# Mutating an antibody Fv against acyl carrier protein

Our target was Escherichia coli acyl carrier protein: MVNREIVMDYILSCFQDLVENGVEIKPDSDLVNDLGLESIKVMDLLMMLEDRFDISIPINILLDVKTPAQLMETLLPWLENK

We started from this Fv, each chain numbered sequentially: VH: EVQLVQSGAEVKKPGASVKVSCKASGYTFTNYYMYWVRQAPGQGLEWIGEINPLNGNTNFNEKFKSRATLTVDTSTSTAYLELSSLRSEDTAVYYCARGFSMAYWGQGTLVTVSS VL: DIQMTQSPSSLSASVGDRVTITCKASQNINSFLAWFQQKPGKAPKGLIYSASTLESGVPSRFSGSGSGTDFTLTISSLQPEDFATYYCQQHYKLPFTFGQGTKVEIK

Computed backbone of the complex, before any changes:
Amino acid sequence: MVNREIVMDYILSCFQDLVENGVEIKPDSDLVNDLGLESIKVMDLLMMLEDRFDISIPINILLDVKTPAQLMETLLPWLENK
Amino acid sequence: EVQLVQSGAEVKKPGASVKVSCKASGYTFTNYYMYWVRQAPGQGLEWIGEINPLNGNTNFNEKFKSRATLTVDTSTSTAYLELSSLRSEDTAVYYCARGFSMAYWGQGTLVTVSS
Amino acid sequence: DIQMTQSPSSLSASVGDRVTITCKASQNINSFLAWFQQKPGKAPKGLIYSASTLESGVPSRFSGSGSGTDFTLTISSLQPEDFATYYCQQHYKLPFTFGQGTKVEIK
């Protein structure tokens, strides 16, 4: 069973590792406009998530994700069906 | 010690604008969102919006989006709320609060809108 | 928008009583729930964030619990300085929203 709090905490920690100097990171942070997340860092994020949760994620399900909370919600079905 | 000191009370007529300041000290100003919240007399708390002081990006409660402007001056560590087209129902105490947990609040600024 | 509903709207209690206030979110907010205390004529004061973490300087008689949609603030032994209005607030999804408040009055 997947714990939403563990997933969210890990997602936020990934963004803290990937984002240089900046404002506090929160579940509804704008990934592009506030966090400056570039496409190359999205691949790093994908690898961190796949490694942590031992899953394979098609990158296309991440294309419309705008916030860390949306990322968690998008991932939960994949994590629960593993 | 974290402090948020707001500008003094304002009396305005309907249709006017008001600009409330919030001067921050005791922390790195650009590391935390600044939030604005209001409380009409005898009422609860209402979230107005947020500003990222590092880049100036804002988000608003849709209710205020057309009338509210949030800005910062990083050289003075000061955040501003401007609310235009004031109505009597905008009479409230306006607060700034730091960080998404809103642990620290300014003392509040009473804005009274009356004819 | 995520609606936050507090219960009760008001209560009367005596010094030493155990007080429980609940807050329900209209959708899952994980644990991104804060509690605030407000006394008349004063700014709100943060008590708890992330559902259960006490802010610095907050007495240990305050505790928070819950995750998902149902949250509780507990005051284990009410003190005279605890008579105030309490608000919950979700900080999971914009716009952030507050509960309507719970007024705790002296009996």
């Amino acid at each position: 069973m997947v714990n939403r709090e563990i997933v969210m905490d890990y997602i936020l920690s990934c963004f803290q590792d990937l984002v240089e100097n900046g404002v506090e990171i929160k579940p509804d942070s704008d990934l592009v406009n506030d966090l400056g997340l570039e496409s190359i860092k999205v691949m790093d994020l994908l690898m961190m998530l796949e490694d942590r949760f031992d899953i394979s994620i098609p990158i296309n399900i991440l294309l419309d994700v705008k916030t860390p909370a949306q990322l968690m919600e998008t991932l939960l079905p994949w994590l629960e069906n593993k | 010690e974290v402090q948020l000191v707001q500008s003094g009370a304002e009396v305005k007529k309907p249709g006017a604008s008001v600009k409330v300041s919030c001067k921050a000290s005791g922390y790195t100003f650009t590391n935390y969102y600044m939030y604005w919240v209001r409380q009409a007399p005898g009422q609860g708390l209402e979230w107005i919006g947020e500003i990222n002081p590092l880049n100036g990006n804002t988000n608003f409660n849709e209710k205020f989006k057309s009338r509210a402007t949030l800005t910062v001056d990083t050289s003075t560590s000061t955040a501003y709320l401007e609310l235009s087209s004031l109505r009597s129902e905008d009479t409230a105490v306006y607060y700034c609060a730091r960080g998404f947990s809103m642990a620290y609040w300014g003392q509040g600024t009473l804005v009274t809108v009356s004819s | 928008d995520i609606q936050m509903t507090q219960s009760p709207s008001s209560l009367s209690a005596s010094v030493g009583d155990r007080v429980t206030i609940t807050c329900k979110a209209s959708q899952n907010i994980n644990s991104f729930l804060a509690w605030f205390q407000q006394k008349p004529g004063k700014a709100p004061k943060g008590l708890i964030y992330s559902a259960s973490t006490l802010e610095s300087g907050v007495p240990s008689r305050f505790s928070g619990s819950g995750s998902g949609t149902d949250f509780t603030l507990t005051i284990s032994s009410l003190q005279p300085e605890d008579f105030a209005t309490y608000y919950c607030q979700q900080h999971y999804k914009l716009p952030f929203t507050f509960g309507q408040g719970t007024k705790v009055e002296i009996k």

Every structure and binding outcome here was computed, and none was measured at the bench.

## Heavy-chain Y32F

We began with heavy-chain Y32F in CDR-H1, where tyrosine rested against target E24. Predicted binding was equivalent, so the starting Fv remained the template, our best design so far. Phenylalanine kept the contact, suggesting the hydroxyl added little.

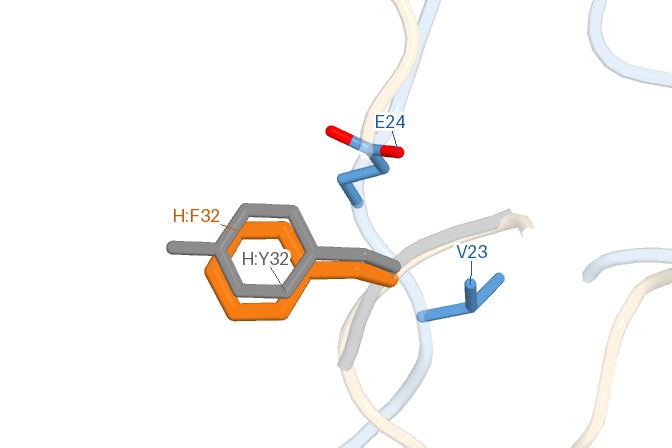
Heavy-chain Y32F beside target V23 and E24, with the old side chain gray, the new orange and target residues blue. Each close-up shows one of several predicted models, with close polar atoms joined by dashes; only those that persist from model to model count as bonds in the text.

## Heavy-chain L54Y

Heavy-chain L54Y replaced a CDR-H2 leucine that grazed target N21, G22 and V23. Predicted affinity was severely compromised. The complex could not be modelled reliably, so we can only suspect that the ring crowded this loop.

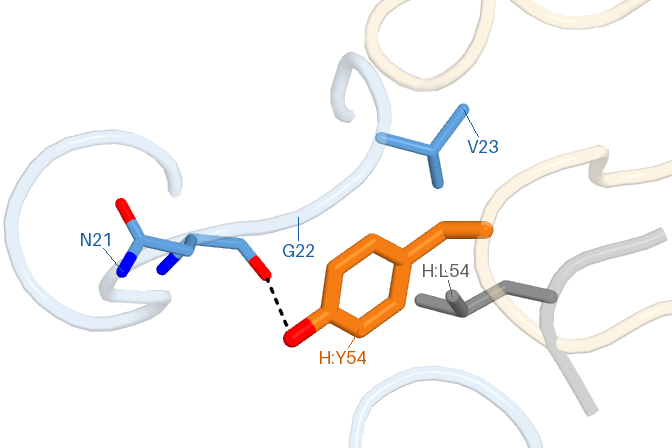
Heavy-chain L54Y beside target N21, G22 and V23.

## Light-chain S31N+H91M+F96Y

Next came light-chain S31N+H91M+F96Y. In CDR-L1, S31 lay against target E5; in CDR-L3, H91 and F96 brushed target P27 and K26, respectively. This design was predicted to grip more firmly and became the template.

N31 and M91 touched what their predecessors had, but Y96 now pressed against target K26 and hydrogen-bonded to it. A hydroxyl suits lysine's amino group, although we cannot credit one mutation alone.

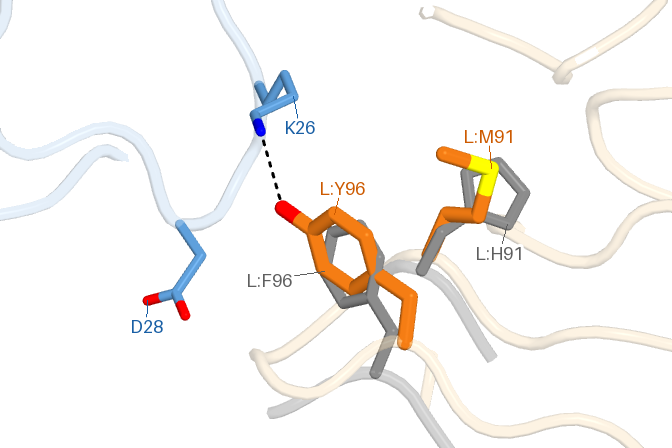
Light-chain F96Y and H91M with target K26 and D28.

## Heavy-chain F100N

Heavy-chain F100N changed a CDR-H3 residue that contacted target E24 and made a backbone hydrogen bond with it. The modelled complex seemed more tightly bound, and we carried the mutation forward.

Asparagine preserved both interactions, while heavy-chain N52 lost its hydrogen bond to target D34. Those contacts did not explain the gain.

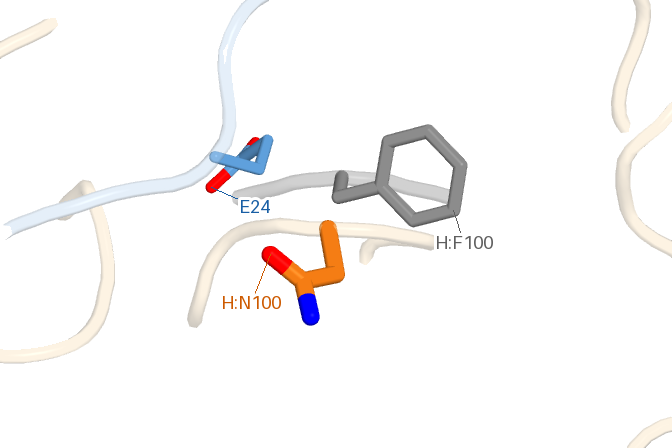
Heavy-chain F100N beside target E24.

## Heavy-chain N55S

In CDR-H2, heavy-chain N55S removed an asparagine hydrogen-bonded to the backbone of target D34. The variant was expected to bind about as well as the template, which we kept. Serine also bonded to D34, and heavy-chain N52 regained its bond there, apparently an even trade.

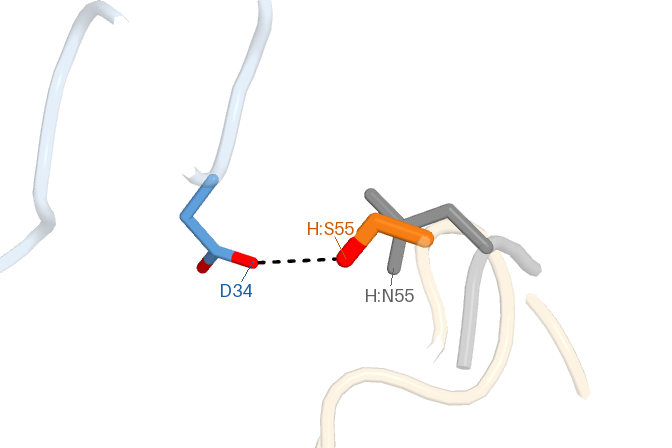
Heavy-chain N55S beside target D34.

## Heavy-chain N100R + light-chain N28I+Y92K

This design combined heavy-chain N100R, at the contact with target E24, and light-chain N28I+Y92K. Light-chain N28 had skimmed target R4, while Y92 leaned on target P27 and A69. Together they produced far looser predicted binding than the template. No dependable structure emerged; losing the ring against that nonpolar patch was one possible cause.

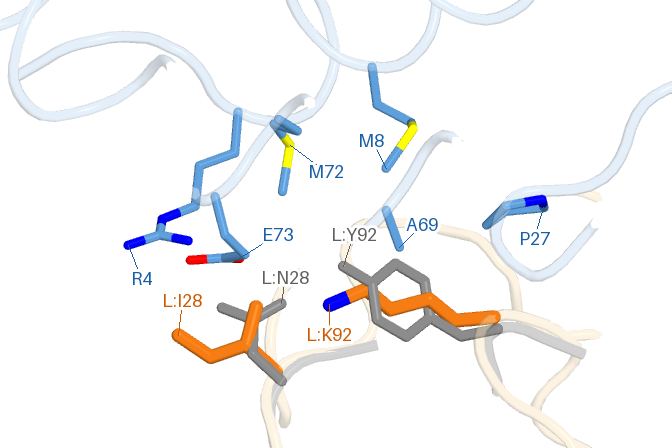
Light-chain Y92K and N28I with target R4, P27 and A69.

## Heavy-chain P53L+G99K + light-chain N31K

Now consider heavy-chain P53L+G99K with light-chain N31K. The proline had only just reached target V23, the glycine had no lasting target contact, and the asparagine met target E5. Predicted affinity fell sharply, and the binding geometry was uncertain. Replacing proline and glycine may have reshaped the heavy-chain loops.

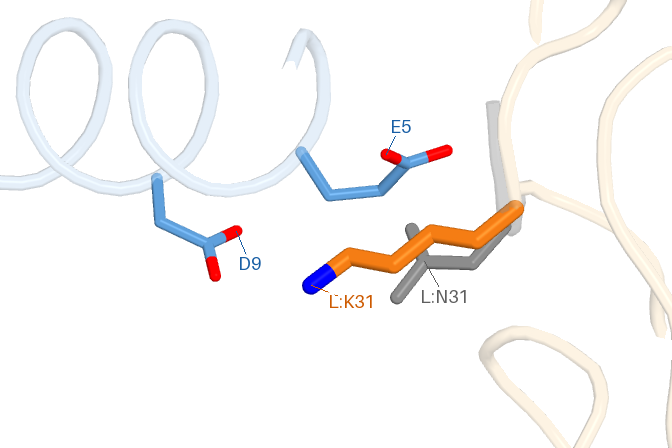
Light-chain N31K, overlaid on the template's pose, near target E5 and D9.

## Light-chain L94M

Light-chain L94M altered a CDR-L3 leucine that held target D28 through packing and a backbone hydrogen bond. It yielded a firmer predicted grip and became the template.

Methionine retained both interactions. Light-chain Y96 gained packing and a hydrogen bond with target D28, while heavy-chain N55 lost its bond to target D34. Perhaps the unbranched side chain let the tyrosine settle closer.

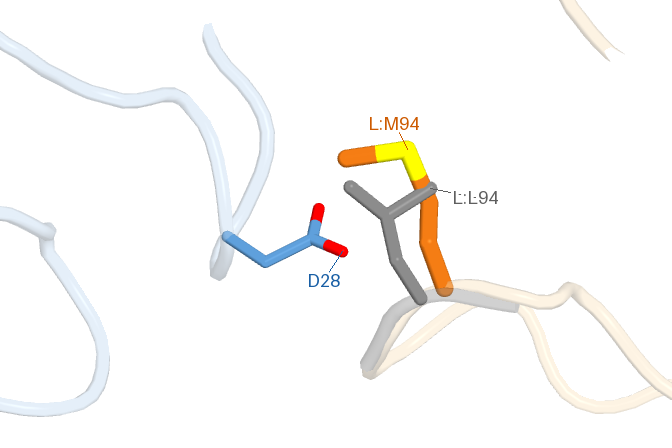
Light-chain L94M beside target D28.

## Heavy-chain Y35F+L54M + light-chain N31L

Heavy-chain Y35F+L54M came with light-chain N31L. The tyrosine had lightly touched target K26, the leucine had grazed target N21 and G22, and the asparagine had sat against target E5. The modelled complex seemed much more loosely bound than the template. Without a trustworthy structure, we could not single out a cause.

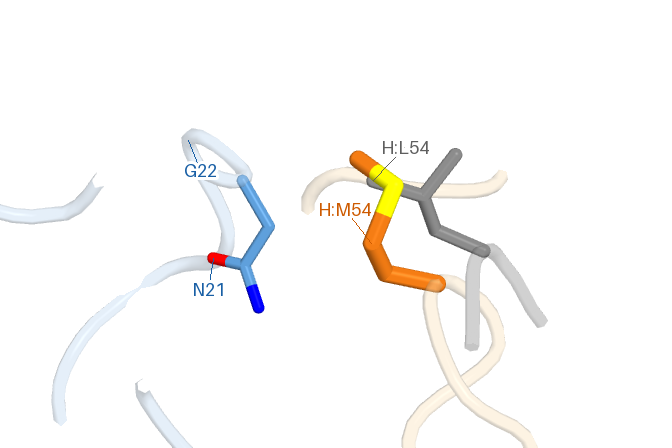
Heavy-chain L54M beside target N21 and G22.

## Heavy-chain Y35A

Heavy-chain Y35A changed only that CDR-H1 tyrosine at the edge of target K26. The variant was expected to bind far less tightly than the template.

Alanine made no persistent target contact, and heavy-chain N100 stopped packing against target E24. New hydrogen bonds from heavy-chain Y33 and N55 to target D34 did not compensate. The ring probably supported the surrounding loops.

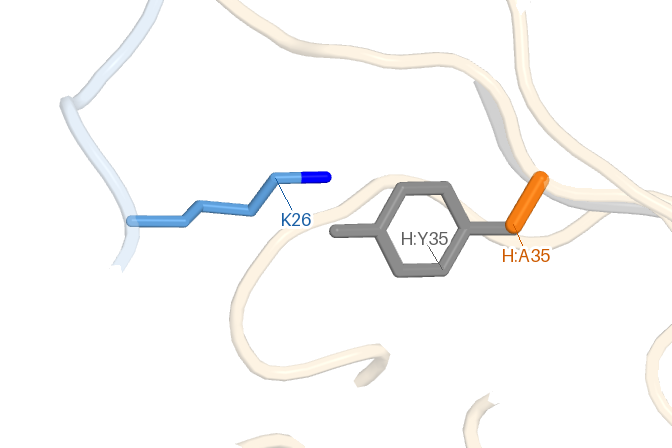
Heavy-chain Y35A near target K26.

## Heavy-chain N100R

Heavy-chain N100R returned alone, replacing an asparagine that touched and hydrogen-bonded to target E24. Predicted binding was equivalent, and the template stayed.

Arginine packed there with a backbone hydrogen bond but formed no salt bridge. This pointed toward light-chain N28I+Y92K as the source of the earlier loss, though the template had since changed.

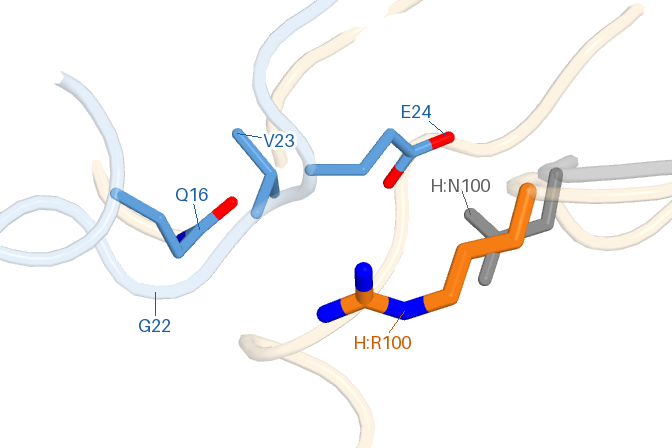
Heavy-chain N100R with target Q16, G22, V23 and E24.

## Light-chain Y96Q

Light-chain Y96Q exchanged the tyrosine that lay against target K26 and D28 and hydrogen-bonded to both. Predicted affinity was badly compromised, leaving no reliable arrangement to inspect. Glutamine can also hydrogen-bond, so the ring's reach and rigidity likely mattered.

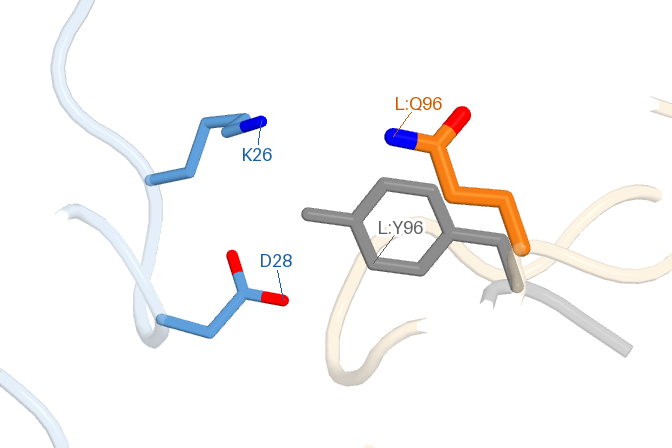
Light-chain Y96Q beside target K26 and D28.

## Light-chain N30M

In CDR-L1, light-chain N30M replaced an asparagine that hydrogen-bonded to target R4 and contacted target M72. The design was predicted to grip about as firmly as the template and was not adopted.

Methionine spread across target R4, E5, M8 and M72, but the hydrogen bond disappeared, as did light-chain Y92's contact with target A69. Gains and losses seemed to cancel.

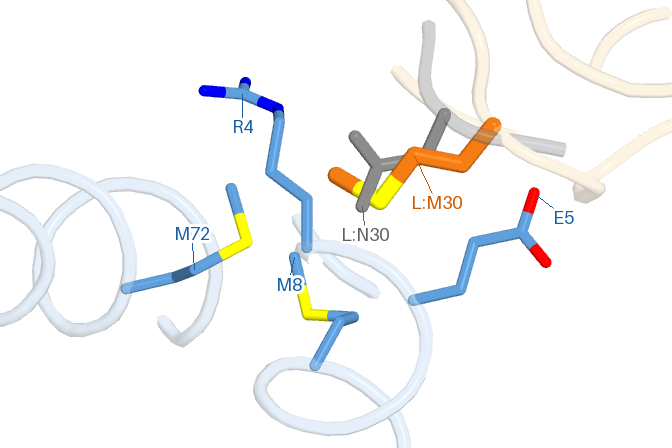
Light-chain N30M among target R4, E5, M8 and M72.

## Heavy-chain L54T + light-chain N30F+Y96E

Heavy-chain L54T, near target N21 and G22, accompanied light-chain N30F+Y96E. Light-chain N30 had engaged target R4 and M72, and Y96 target K26 and D28. The modelled complex seemed far looser, with no convincing placement. Losing Y96 might have sufficed, given the glutamine result, but the other mutations could have contributed.

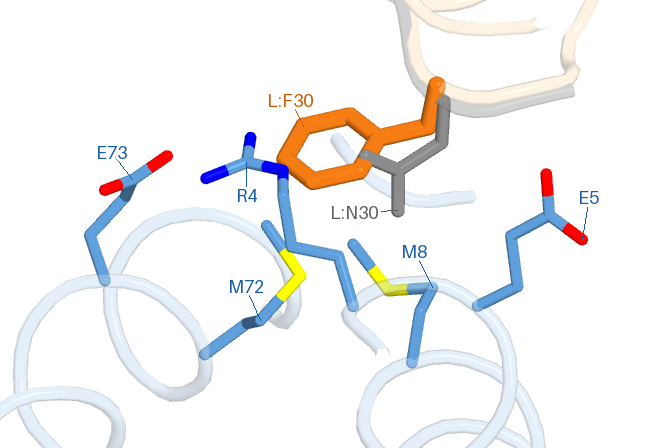
Light-chain N30F, overlaid on the template's pose, near target R4, M8 and M72.

## Light-chain N30R

Light-chain N30R revisited the asparagine touching target R4 and M72. This variant was expected to bind much less tightly than the template.

Arginine kept the M72 contact and formed a salt bridge with target E73, but its positive charge sat close to target R4. Repulsion plausibly dominated. Light-chain Y92 also lost target A69, though that had been tolerated with N30M.

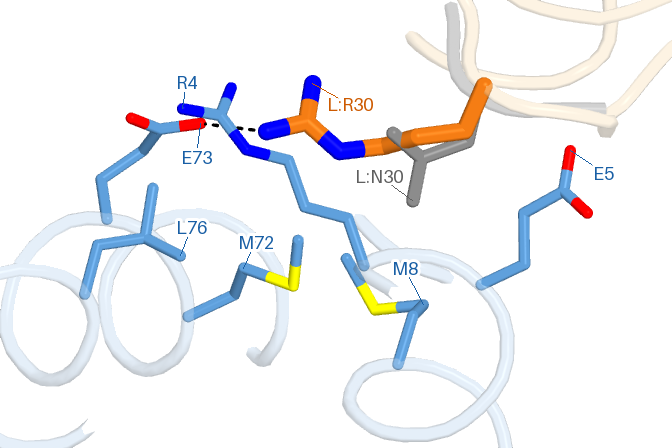
Light-chain N30R among target R4, M72 and E73.

## Light-chain F32Y

Light-chain F32Y added a hydroxyl to the CDR-L1 ring nestled against target M8, L12 and P27. It produced looser predicted binding than the template. Tyrosine kept M8 and P27 but lost L12, suggesting that this greasy patch accommodated a polar tip poorly.

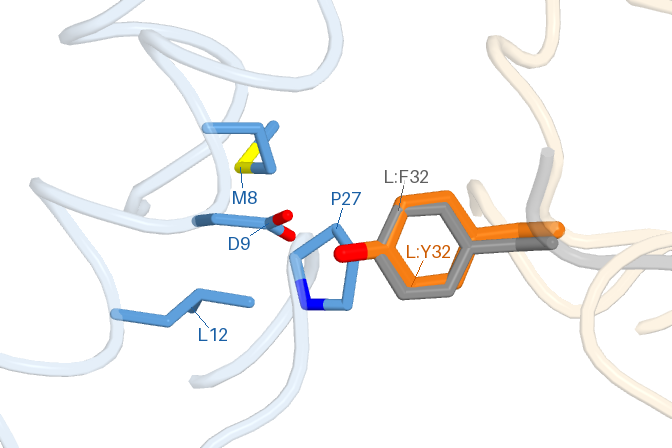
Light-chain F32Y with target M8, D9, L12 and P27.

## Heavy-chain Y33N+P53G + light-chain Y92V

Here heavy-chain Y33N+P53G joined light-chain Y92V. Heavy-chain Y33 had rested on target V23 and K26, P53 had brushed target V23, and light-chain Y92 had covered target P27 and A69. Predicted affinity dropped far below the template's. No credible complex emerged, but removing both rings probably cost important packing.

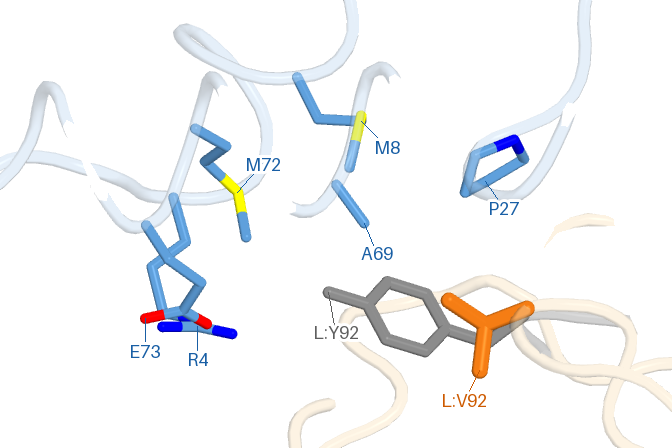
Light-chain Y92V, overlaid on the template's pose, near target P27 and A69.

## Heavy-chain F100N + light-chain S31N+H91M+L94M+F96Y

These mutations made our best design, predicted to bind far better than the start, with moderate confidence in its interface: VH: EVQLVQSGAEVKKPGASVKVSCKASGYTFTNYYMYWVRQAPGQGLEWIGEINPLNGNTNFNEKFKSRATLTVDTSTSTAYLELSSLRSEDTAVYYCARGNSMAYWGQGTLVTVSS VL: DIQMTQSPSSLSASVGDRVTITCKASQNINNFLAWFQQKPGKAPKGLIYSASTLESGVPSRFSGSGSGTDFTLTISSLQPEDFATYYCQQMYKMPYTFGQGTKVEIK

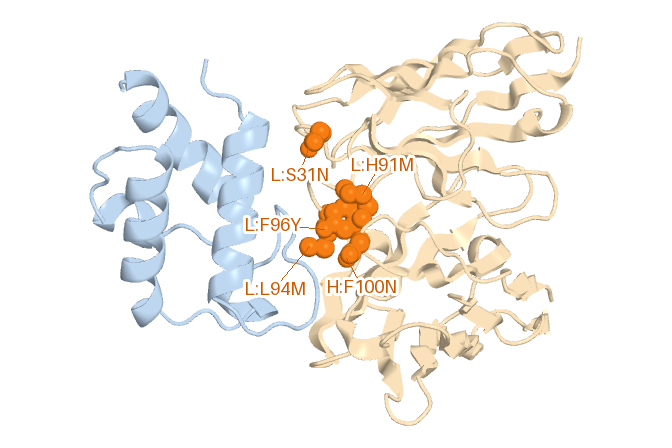
The final complex, with the target pale blue, the binder pale orange and mutated side chains as orange spheres.

So what did this target want? Along its V23 to D28 loop, the predictions favored surrounding target K26 with an acid at heavy-chain 50 and tyrosines at heavy-chain 33 and light-chain 96. They preferred methionine at light-chain 94 beside target D28, and asparagine, or equally arginine, at heavy-chain 100 beside target E24. Heavy-chain N57 and N59 supplied hydrogen bonds to target D34, though neither was varied.

Where the target's helices met P27, the predictions favored phenylalanine at light-chain 32 and, less certainly, tyrosine at light-chain 92. Near target R4, light-chain 30 accepted neutral asparagine or methionine.

They argued against arginine at light-chain 30, tyrosine at light-chain 32 or heavy-chain 54, and removing the ring of light-chain Y96 or heavy-chain Y35, even though the latter hardly touched the target.